# A nanobody against a Reichenbachiella plasmid stabilization protein

The nanobody covered a surface of the Reichenbachiella plasmid stabilization protein formed by an exposed strand and two helices, where hydrophobic side chains lay among charged ones. All structures and outcomes described here were computed, not measured.

Target sequence: MAYAVEITKAAEEDIRDAYLFYTEQNNGLGHAFEVRLQQAIDSIHTFPFKSQTRFEQTRIIYLKKFPYGVHFRIDKSNSTILIVAVFHTSRDSDLWTTR

Starting nanobody: EVQLVESGGGLVQPGGSLRLSCAASGRTSSLKAMAWFRQAPGQEREFVAGIIIAINLILYADSVRGRFTNSRDNSKNTLYLQMNSLRAEDTAVYYCAANGGSFFGEIRQADTYDYWGQGTLVTVSS

Predicted starting complex, target first:
């Protein structure tokens, strides 16, 4: 059974902030970030249980070539996956609880 | 160059269900996002649900999460909104919108969308 992948408003804002950060440096970096984010999200669609839980049922998959992780939770009963954050890998893990 | 046609609106009692459809035609291969917006009398259009087409990523307004299901049939270029547990405050004209330009733009903001349907009325009343 395929899972629907959803995103919170906060995680959407995380993505936009990161995208704008790289695009401000040059459009090529913004595009490259977009491609790697799409690949990470595609792997969530394909292998949602591959990543280990890290904190309060939250799993993380990391982008290639960019220092960001996609934080998500799986709701098996509703066949949904919720992306809750997209954080720079250097962020303090205490911030994870705000999501 | 893209036409959007909504259908499926109607009158339903509180707690009832409706399924909306938005058929897209024309140069649909250029589309990056599709969304549902709604407008109640005296209110501005508000975002209901959206989809980023390339990665099938689904977005919801907090007020409808858990009650509405947004989905897209790629083979028919049709966006669906399954609305369950309907409430009086869901009464509105529902509009389908589409965007060919922005992948990570303000997908929740109506002014980022280039194409709009004519709307379908949903009335939730006892």
């Amino acid at each position: 059974m395929a899972y629907a992948v959803e995103i919170t408003k906060a995680a959407e804002e995380d993505i936009r902030d990161a995208y704008l950060f790289y695009t401000e440096q040059n459009n090529g970096l913004g595009h490259a970030f977009e491609v790697r984010l799409q690949q990470a999200i595609d792997s969530i669609h394909t292998f949602p249980f591959k990543s280990q839980t890290r904190f309060e049922q939250t799993r993380i998959i990391y982008l290639k070539k960019f220092p960001y992780g996609v934080h998500f939770r799986i709701d098996k009963s509703n066949s949904t996956i919720l992306i809750v954050a997209v954080f720079h890998t250097s962020r303090d893990s205490d911030l994870w609880t705000t999501r | 160059e893209v036409q959007l046609v909504e259908s499926g609106g109607g009158l339903v009692q509180p707690g009832g269900s409706l399924r909306l459809s938005c058929a897209a035609s024309g140069r649909t291969s250029s589309l990056k996002a599709m969304a549902w917006f709604r407008q109640a009398p005296g209110q501005e259009r508000e975002f209901v649900a959206g989809i980023i087409i390339a990665i099938n990523l689904i977005l919801y307004a907090d007020s409808v999460r858990g009650r509405f299901t947004n989905s897209r049939d790629n083979s028919k270029n049709t966006l669906y909104l399954q609305m369950n547990s309907l409430r009086a405050e869901d009464t509105a004209v529902y509009y389908c919108a589409a965007n060919g330009g922005s992948f990570f733009g303000e997908i929740r903001q109506a002014d980022t969308y280039d194409y709009w349907g004519q709307g379908t009325l949903v009335t939730v009343s006892s």

Numbering is sequential along each chain and follows no antibody scheme. The binder's CDR2 paired with the target strand from Val5 to Ile7, while CDR3 lay across the helices. Each design was compared with the reference, the best design up to that point.

## Leu57Tyr/Arg108Tyr

According to the prediction, Leu57Tyr/Arg108Tyr made the binder far worse at holding the target. In CDR2, Leu57 had packed against the target's Val5, Glu6 and Ile7. In CDR3, Arg108 had lain against the target's Lys9 and formed a salt bridge with Glu12. The variant could not be placed reliably, and neither tyrosine could be singled out.

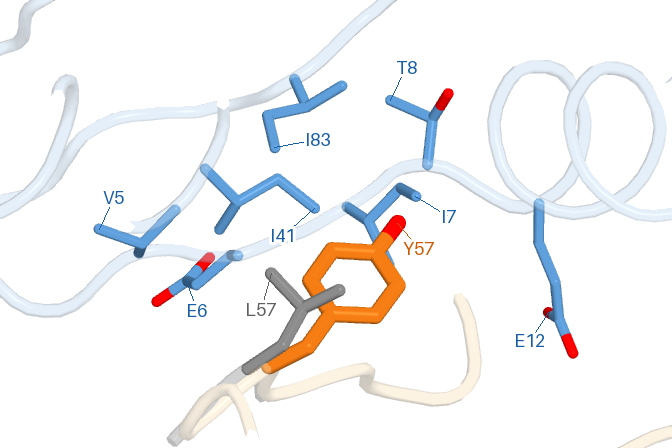
Leu57Tyr overlaid on the reference pose near Val5, Glu6 and Ile7, with the old side chain gray, the new one orange and target residues blue. Dashes in these pictures mark polar contacts in a single prediction; the discussion ignores those that don't recur across predictions.

## Leu57Phe

With Leu57Phe, predicted binding went down sharply, and again no dependable pose emerged. Phenylalanine is hydrophobic too, so the likely problem was fitting a rigid ring where leucine met the target strand.

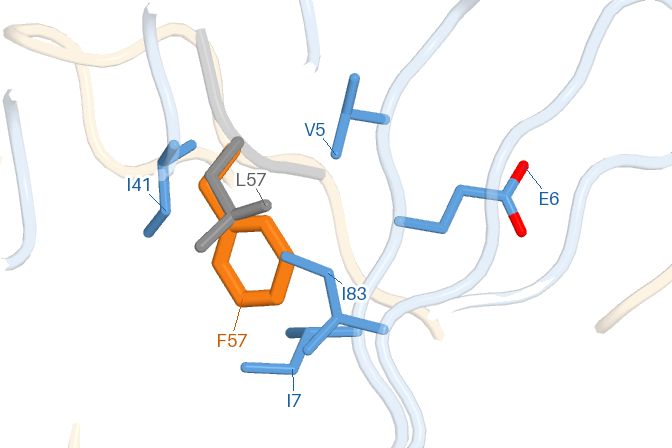
Leu57Phe overlaid on the reference pose beside the target's Val5, Glu6 and Ile7.

## Phe103Trp/Ile107Ala

Phe103Trp/Ile107Ala improved modelled binding and became the reference. Both sites lay in CDR3. Phe103 had rested on the target's Glu34 and Gln38, whereas tryptophan only grazed Gln38. Ile107 had brushed the target's Glu12, and alanine gained a backbone hydrogen bond to it. A smaller side chain may have let the loop approach, but the replacements were not tested separately.

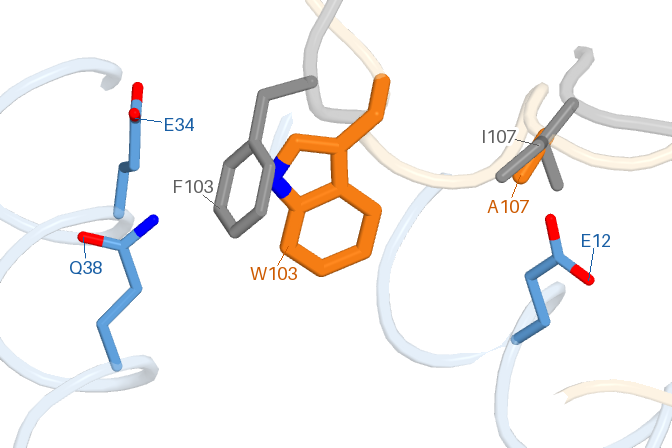
Phe103Trp/Ile107Ala with the target's Glu12, Glu34 and Gln38.

## Ala107His

The prediction left the binder about as good at holding the target with Ala107His. Histidine kept the backbone bond to the target's Glu12 and added a side-chain hydrogen bond, but Arg108 lost its packing there. With further gains and losses elsewhere, the changes may have cancelled. Alanine stayed.

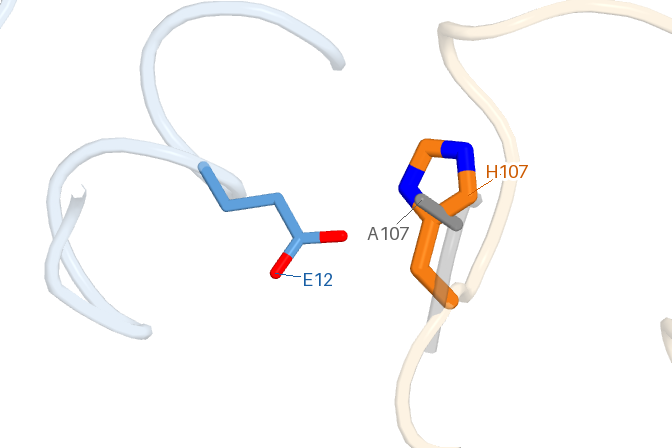
Ala107His beside the target's Glu12.

## Ile58Ser/Arg108Lys

For Ile58Ser/Arg108Lys, computed binding fell steeply, leaving no trustworthy pose. In CDR2, Ile58 had paired backbone to backbone with the target's Val5 and Ile7 and packed on Glu6. Arg108 had supplemented its Glu12 salt bridge with a hydrogen bond to the Ile7 backbone. Either replacement could have been responsible.

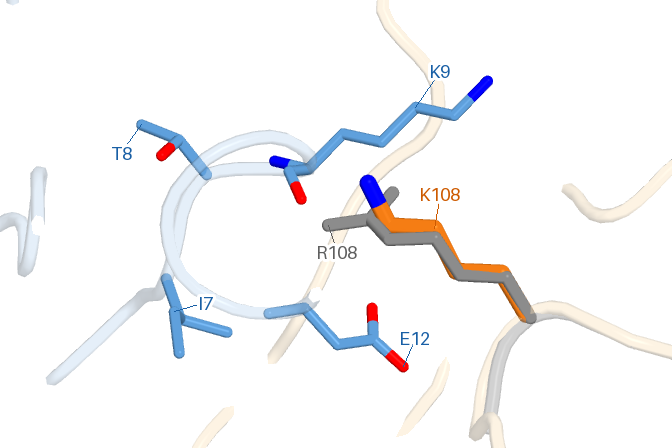
Arg108Lys overlaid on the reference pose near the target's Ile7, Lys9 and Glu12.

## Asn56Tyr

Asn56Tyr had essentially no effect on predicted binding and was not kept. Both side chains at this CDR2 position merely skimmed the target's Val5 and His45, so the ring apparently found little to engage.

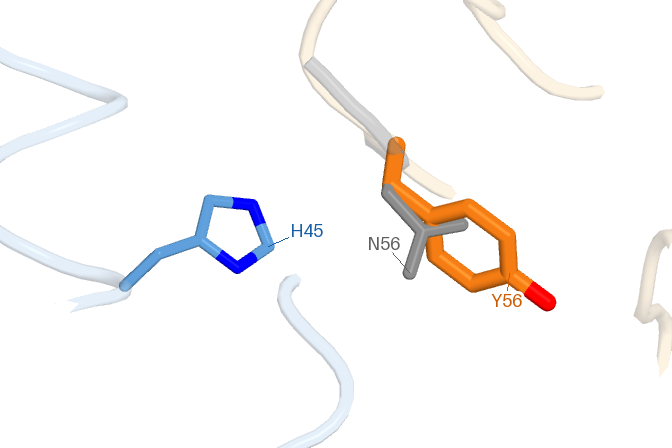
Asn56Tyr next to the target's His45.

## Arg108Gly

In the prediction, Arg108Gly left the binder with a much poorer hold. Glycine made no lasting contact, giving up the salt bridge to the target's Glu12, the packing on Lys9 and the bond to Ile7. CDR2 also lost contacts with the target's His45 and Glu6, suggesting that arginine steadied the wider interface.

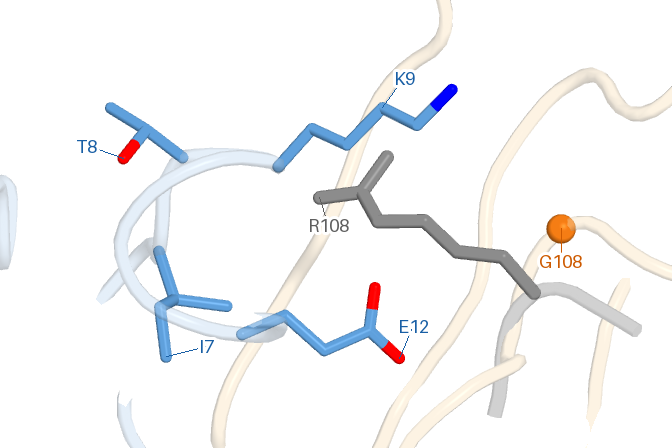
Arg108Gly with the target's Ile7, Lys9 and Glu12.

## Phe104Leu

With Phe104Leu, modelled binding stayed about level, and the reference stood. In CDR3, Phe104 had packed between the helices on the target's Ile15, Tyr19, Glu34 and Leu37. Leucine retained all but Leu37, so this patch did not seem to need an aromatic ring.

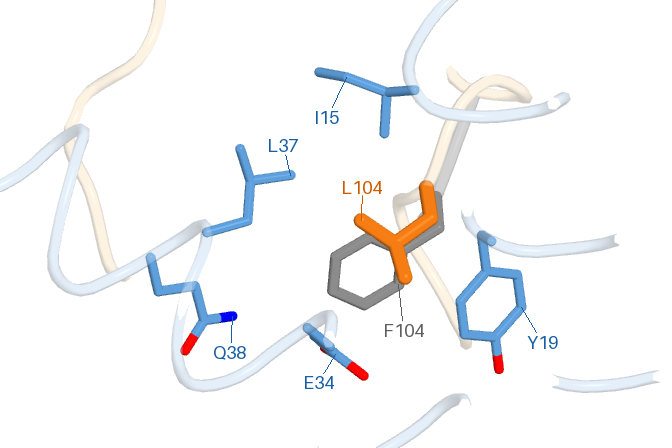
Phe104Leu among the target's Ile15, Tyr19, Glu34 and Leu37.

## Phe104Ile

Phe104Ile improved predicted binding and was carried forward. Isoleucine also gave up the target's Leu37 and kept Ile15, Tyr19 and Glu34, so the contacts did not explain its advantage over leucine. Branching close to the backbone may have suited the patch or stiffened the loop.

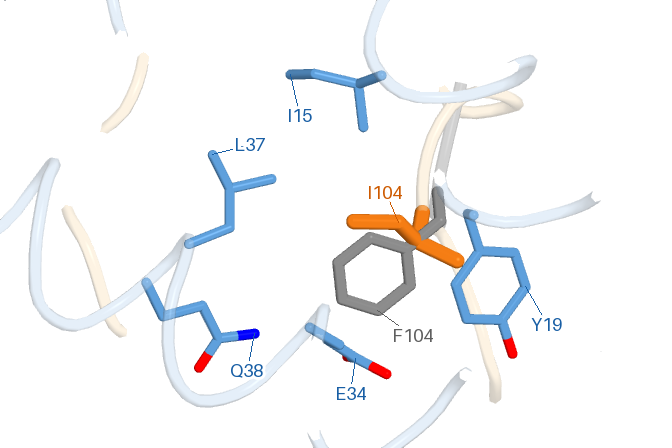
Phe104Ile among the target's Ile15, Tyr19, Glu34 and Leu37.

## Ile58Arg/Ile104Phe

According to the prediction, Ile58Arg/Ile104Phe made the binder much worse at holding the target. Arg58 kept the strand pairing but packed on the target's Ala4 instead of Glu6, and framework Arg65 lost its bond to the target's Ile7 backbone. Phe104 touched the same residues as isoleucine. Undoing the previous gain probably contributed, though arginine's share was uncertain. Neither was kept.

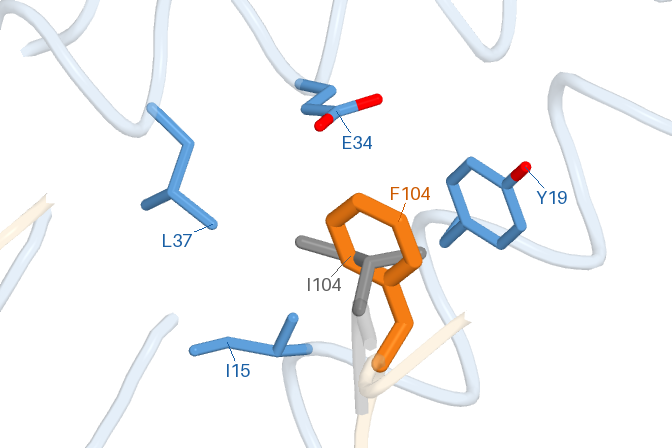
Ile104Phe with the target's Ile15, Tyr19, Glu34 and Leu37.

## Ile55Trp

With Ile55Trp, computed binding went up, giving a new reference. At this CDR2 site, isoleucine had packed on the target's Gln38 and Ile41, with a backbone hydrogen bond to His45. Tryptophan preserved these, reached Glu34 and Leu37, and hydrogen-bonded to Gln38. Its broad ring and polar nitrogen probably suited this partly polar helix face.

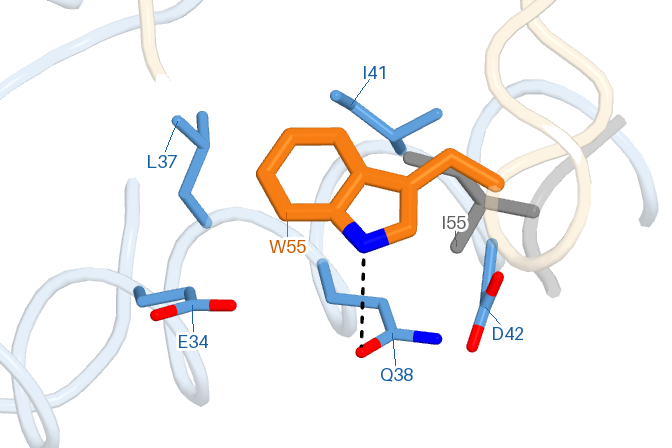
Ile55Trp against the target's Glu34, Leu37, Gln38 and Ile41.

## Ile58Tyr

Ile58Tyr had little effect on expected binding and was not adopted. Tyrosine lost the packing on the target's Glu6, which Leu57 picked up. The backbone bonds to Val5 and Ile7, which need no particular side chain, persisted.

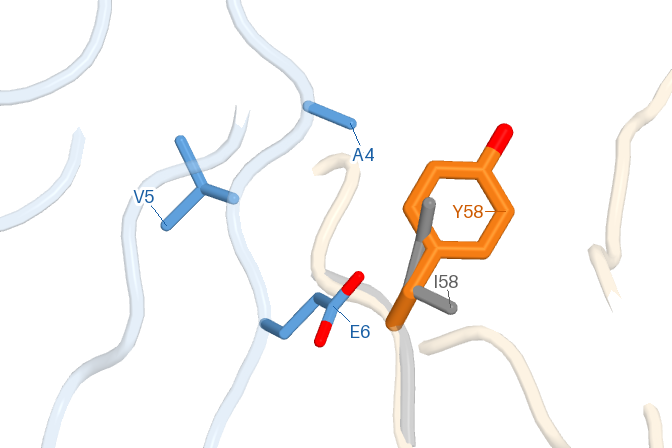
Ile58Tyr alongside the target's Ala4, Val5 and Glu6.

## Ile58Val

The prediction made the binder no better or worse with Ile58Val, so isoleucine remained. Valine, another good strand former, kept both the pairing and the packing on the target's Glu6. Trp55 traded its Glu34 contact and Gln38 hydrogen bond for the target's Ile15, without evident cost.

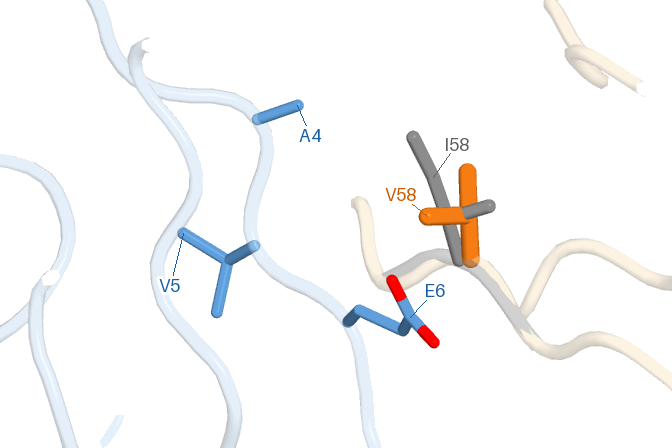
Ile58Val alongside the target's Ala4, Val5 and Glu6.

## Arg108Lys

With Arg108Lys alone, predicted binding dropped heavily. Lysine kept the salt bridge to the target's Glu12 but lost the Lys9 packing and Ile7 bond. The pose shifted, and CDR2 lost backbone bonds to the target's His45 and Ile7. Charge alone seemed insufficient, probably because arginine's guanidinium can engage several partners at once. This replacement might also account for Ile58Ser/Arg108Lys.

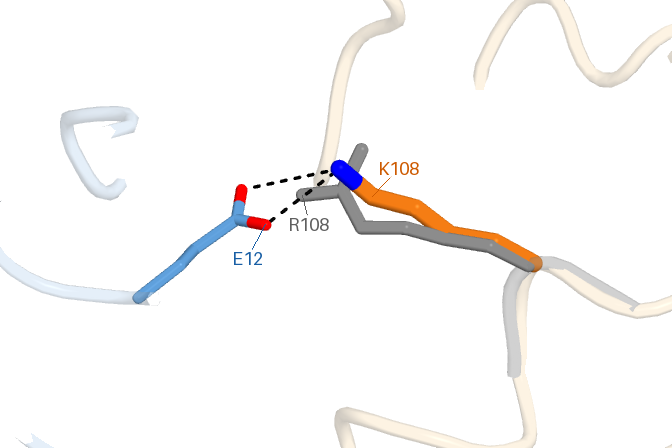
Arg108Lys near the target's Glu12, with the old binder overlaid on the new pose.

## Leu57Arg

Leu57Arg greatly weakened modelled binding. Arginine still packed on the target's Val5 and Ile7, and added Ile41 and a salt bridge to Asp42. However, Trp55 and Asn56 lost their backbone bonds to the target's His45, and Leu59 left Ile7. As with the aromatic replacements, a larger side chain seemed to fit poorly here.

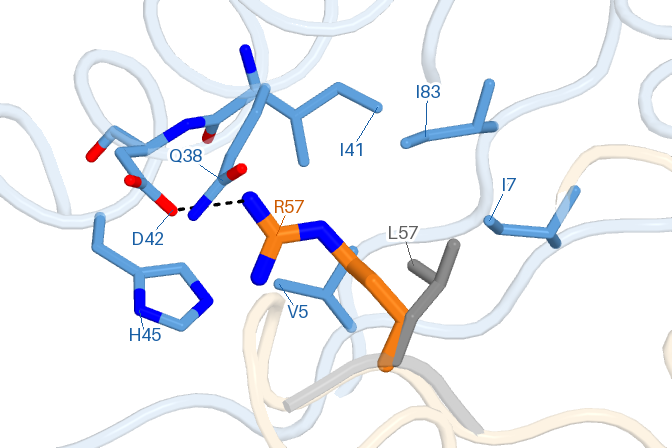
Leu57Arg among the target's Val5, Ile7, Ile41 and Asp42.

## Leu59Val/Ala107Arg

According to the prediction, Leu59Val/Ala107Arg made the binder worse at holding the target. In CDR2, Leu59 had packed on the target's Ile7, which the shorter valine scarcely reached. Arg107 lost alanine's backbone bond to the target's Glu12 and found no stable partner, despite its complementary charge. Either loss could have mattered, and the reference stood.

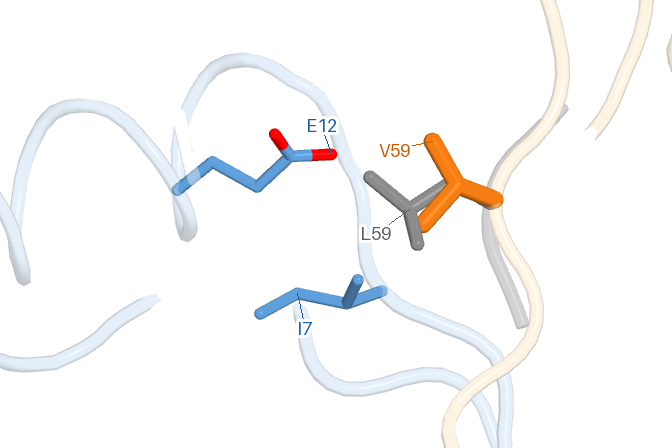
Leu59Val beside the target's Ile7 and Glu12.

## What the target wants from a binder

The best design carried Ile55Trp/Phe103Trp/Phe104Ile/Ile107Ala. It was predicted to bind far better than the starting nanobody, with a confidently modelled interface.

Final nanobody: EVQLVESGGGLVQPGGSLRLSCAASGRTSSLKAMAWFRQAPGQEREFVAGIIIAWNLILYADSVRGRFTNSRDNSKNTLYLQMNSLRAEDTAVYYCAANGGSWIGEARQADTYDYWGQGTLVTVSS

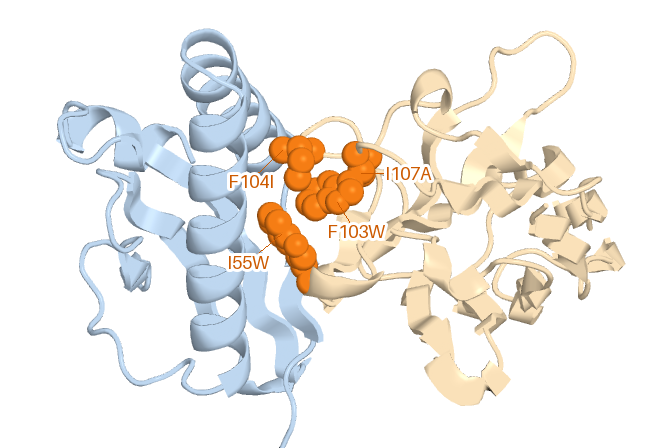
The final complex, with the target pale blue, the binder pale orange and side chains differing from the start as orange spheres.

Along the target strand, the predictions favored backbone pairing through binder position 58, where isoleucine, valine and tyrosine served similarly, flanked by Leu57 and Leu59 on the target's Ile7. Framework Tyr60 and Arg65 engaged the target's Glu6 but were never varied.

On the helices, they favored tryptophan at binder position 55, spanning the target's Glu34 to Ile41, and isoleucine at 104, against Tyr19 and Glu34. The target's Glu12 was best served by Arg108 together with backbone bonds from Glu106 and Ala107. Trp103 came with Ala107 and had no demonstrated benefit of its own.

The predictions argued most strongly against enlarging Leu57 or replacing Arg108, even with lysine. A salt bridge, whether kept or added, did not rescue designs that lost CDR2's backbone hydrogen bonds to the target.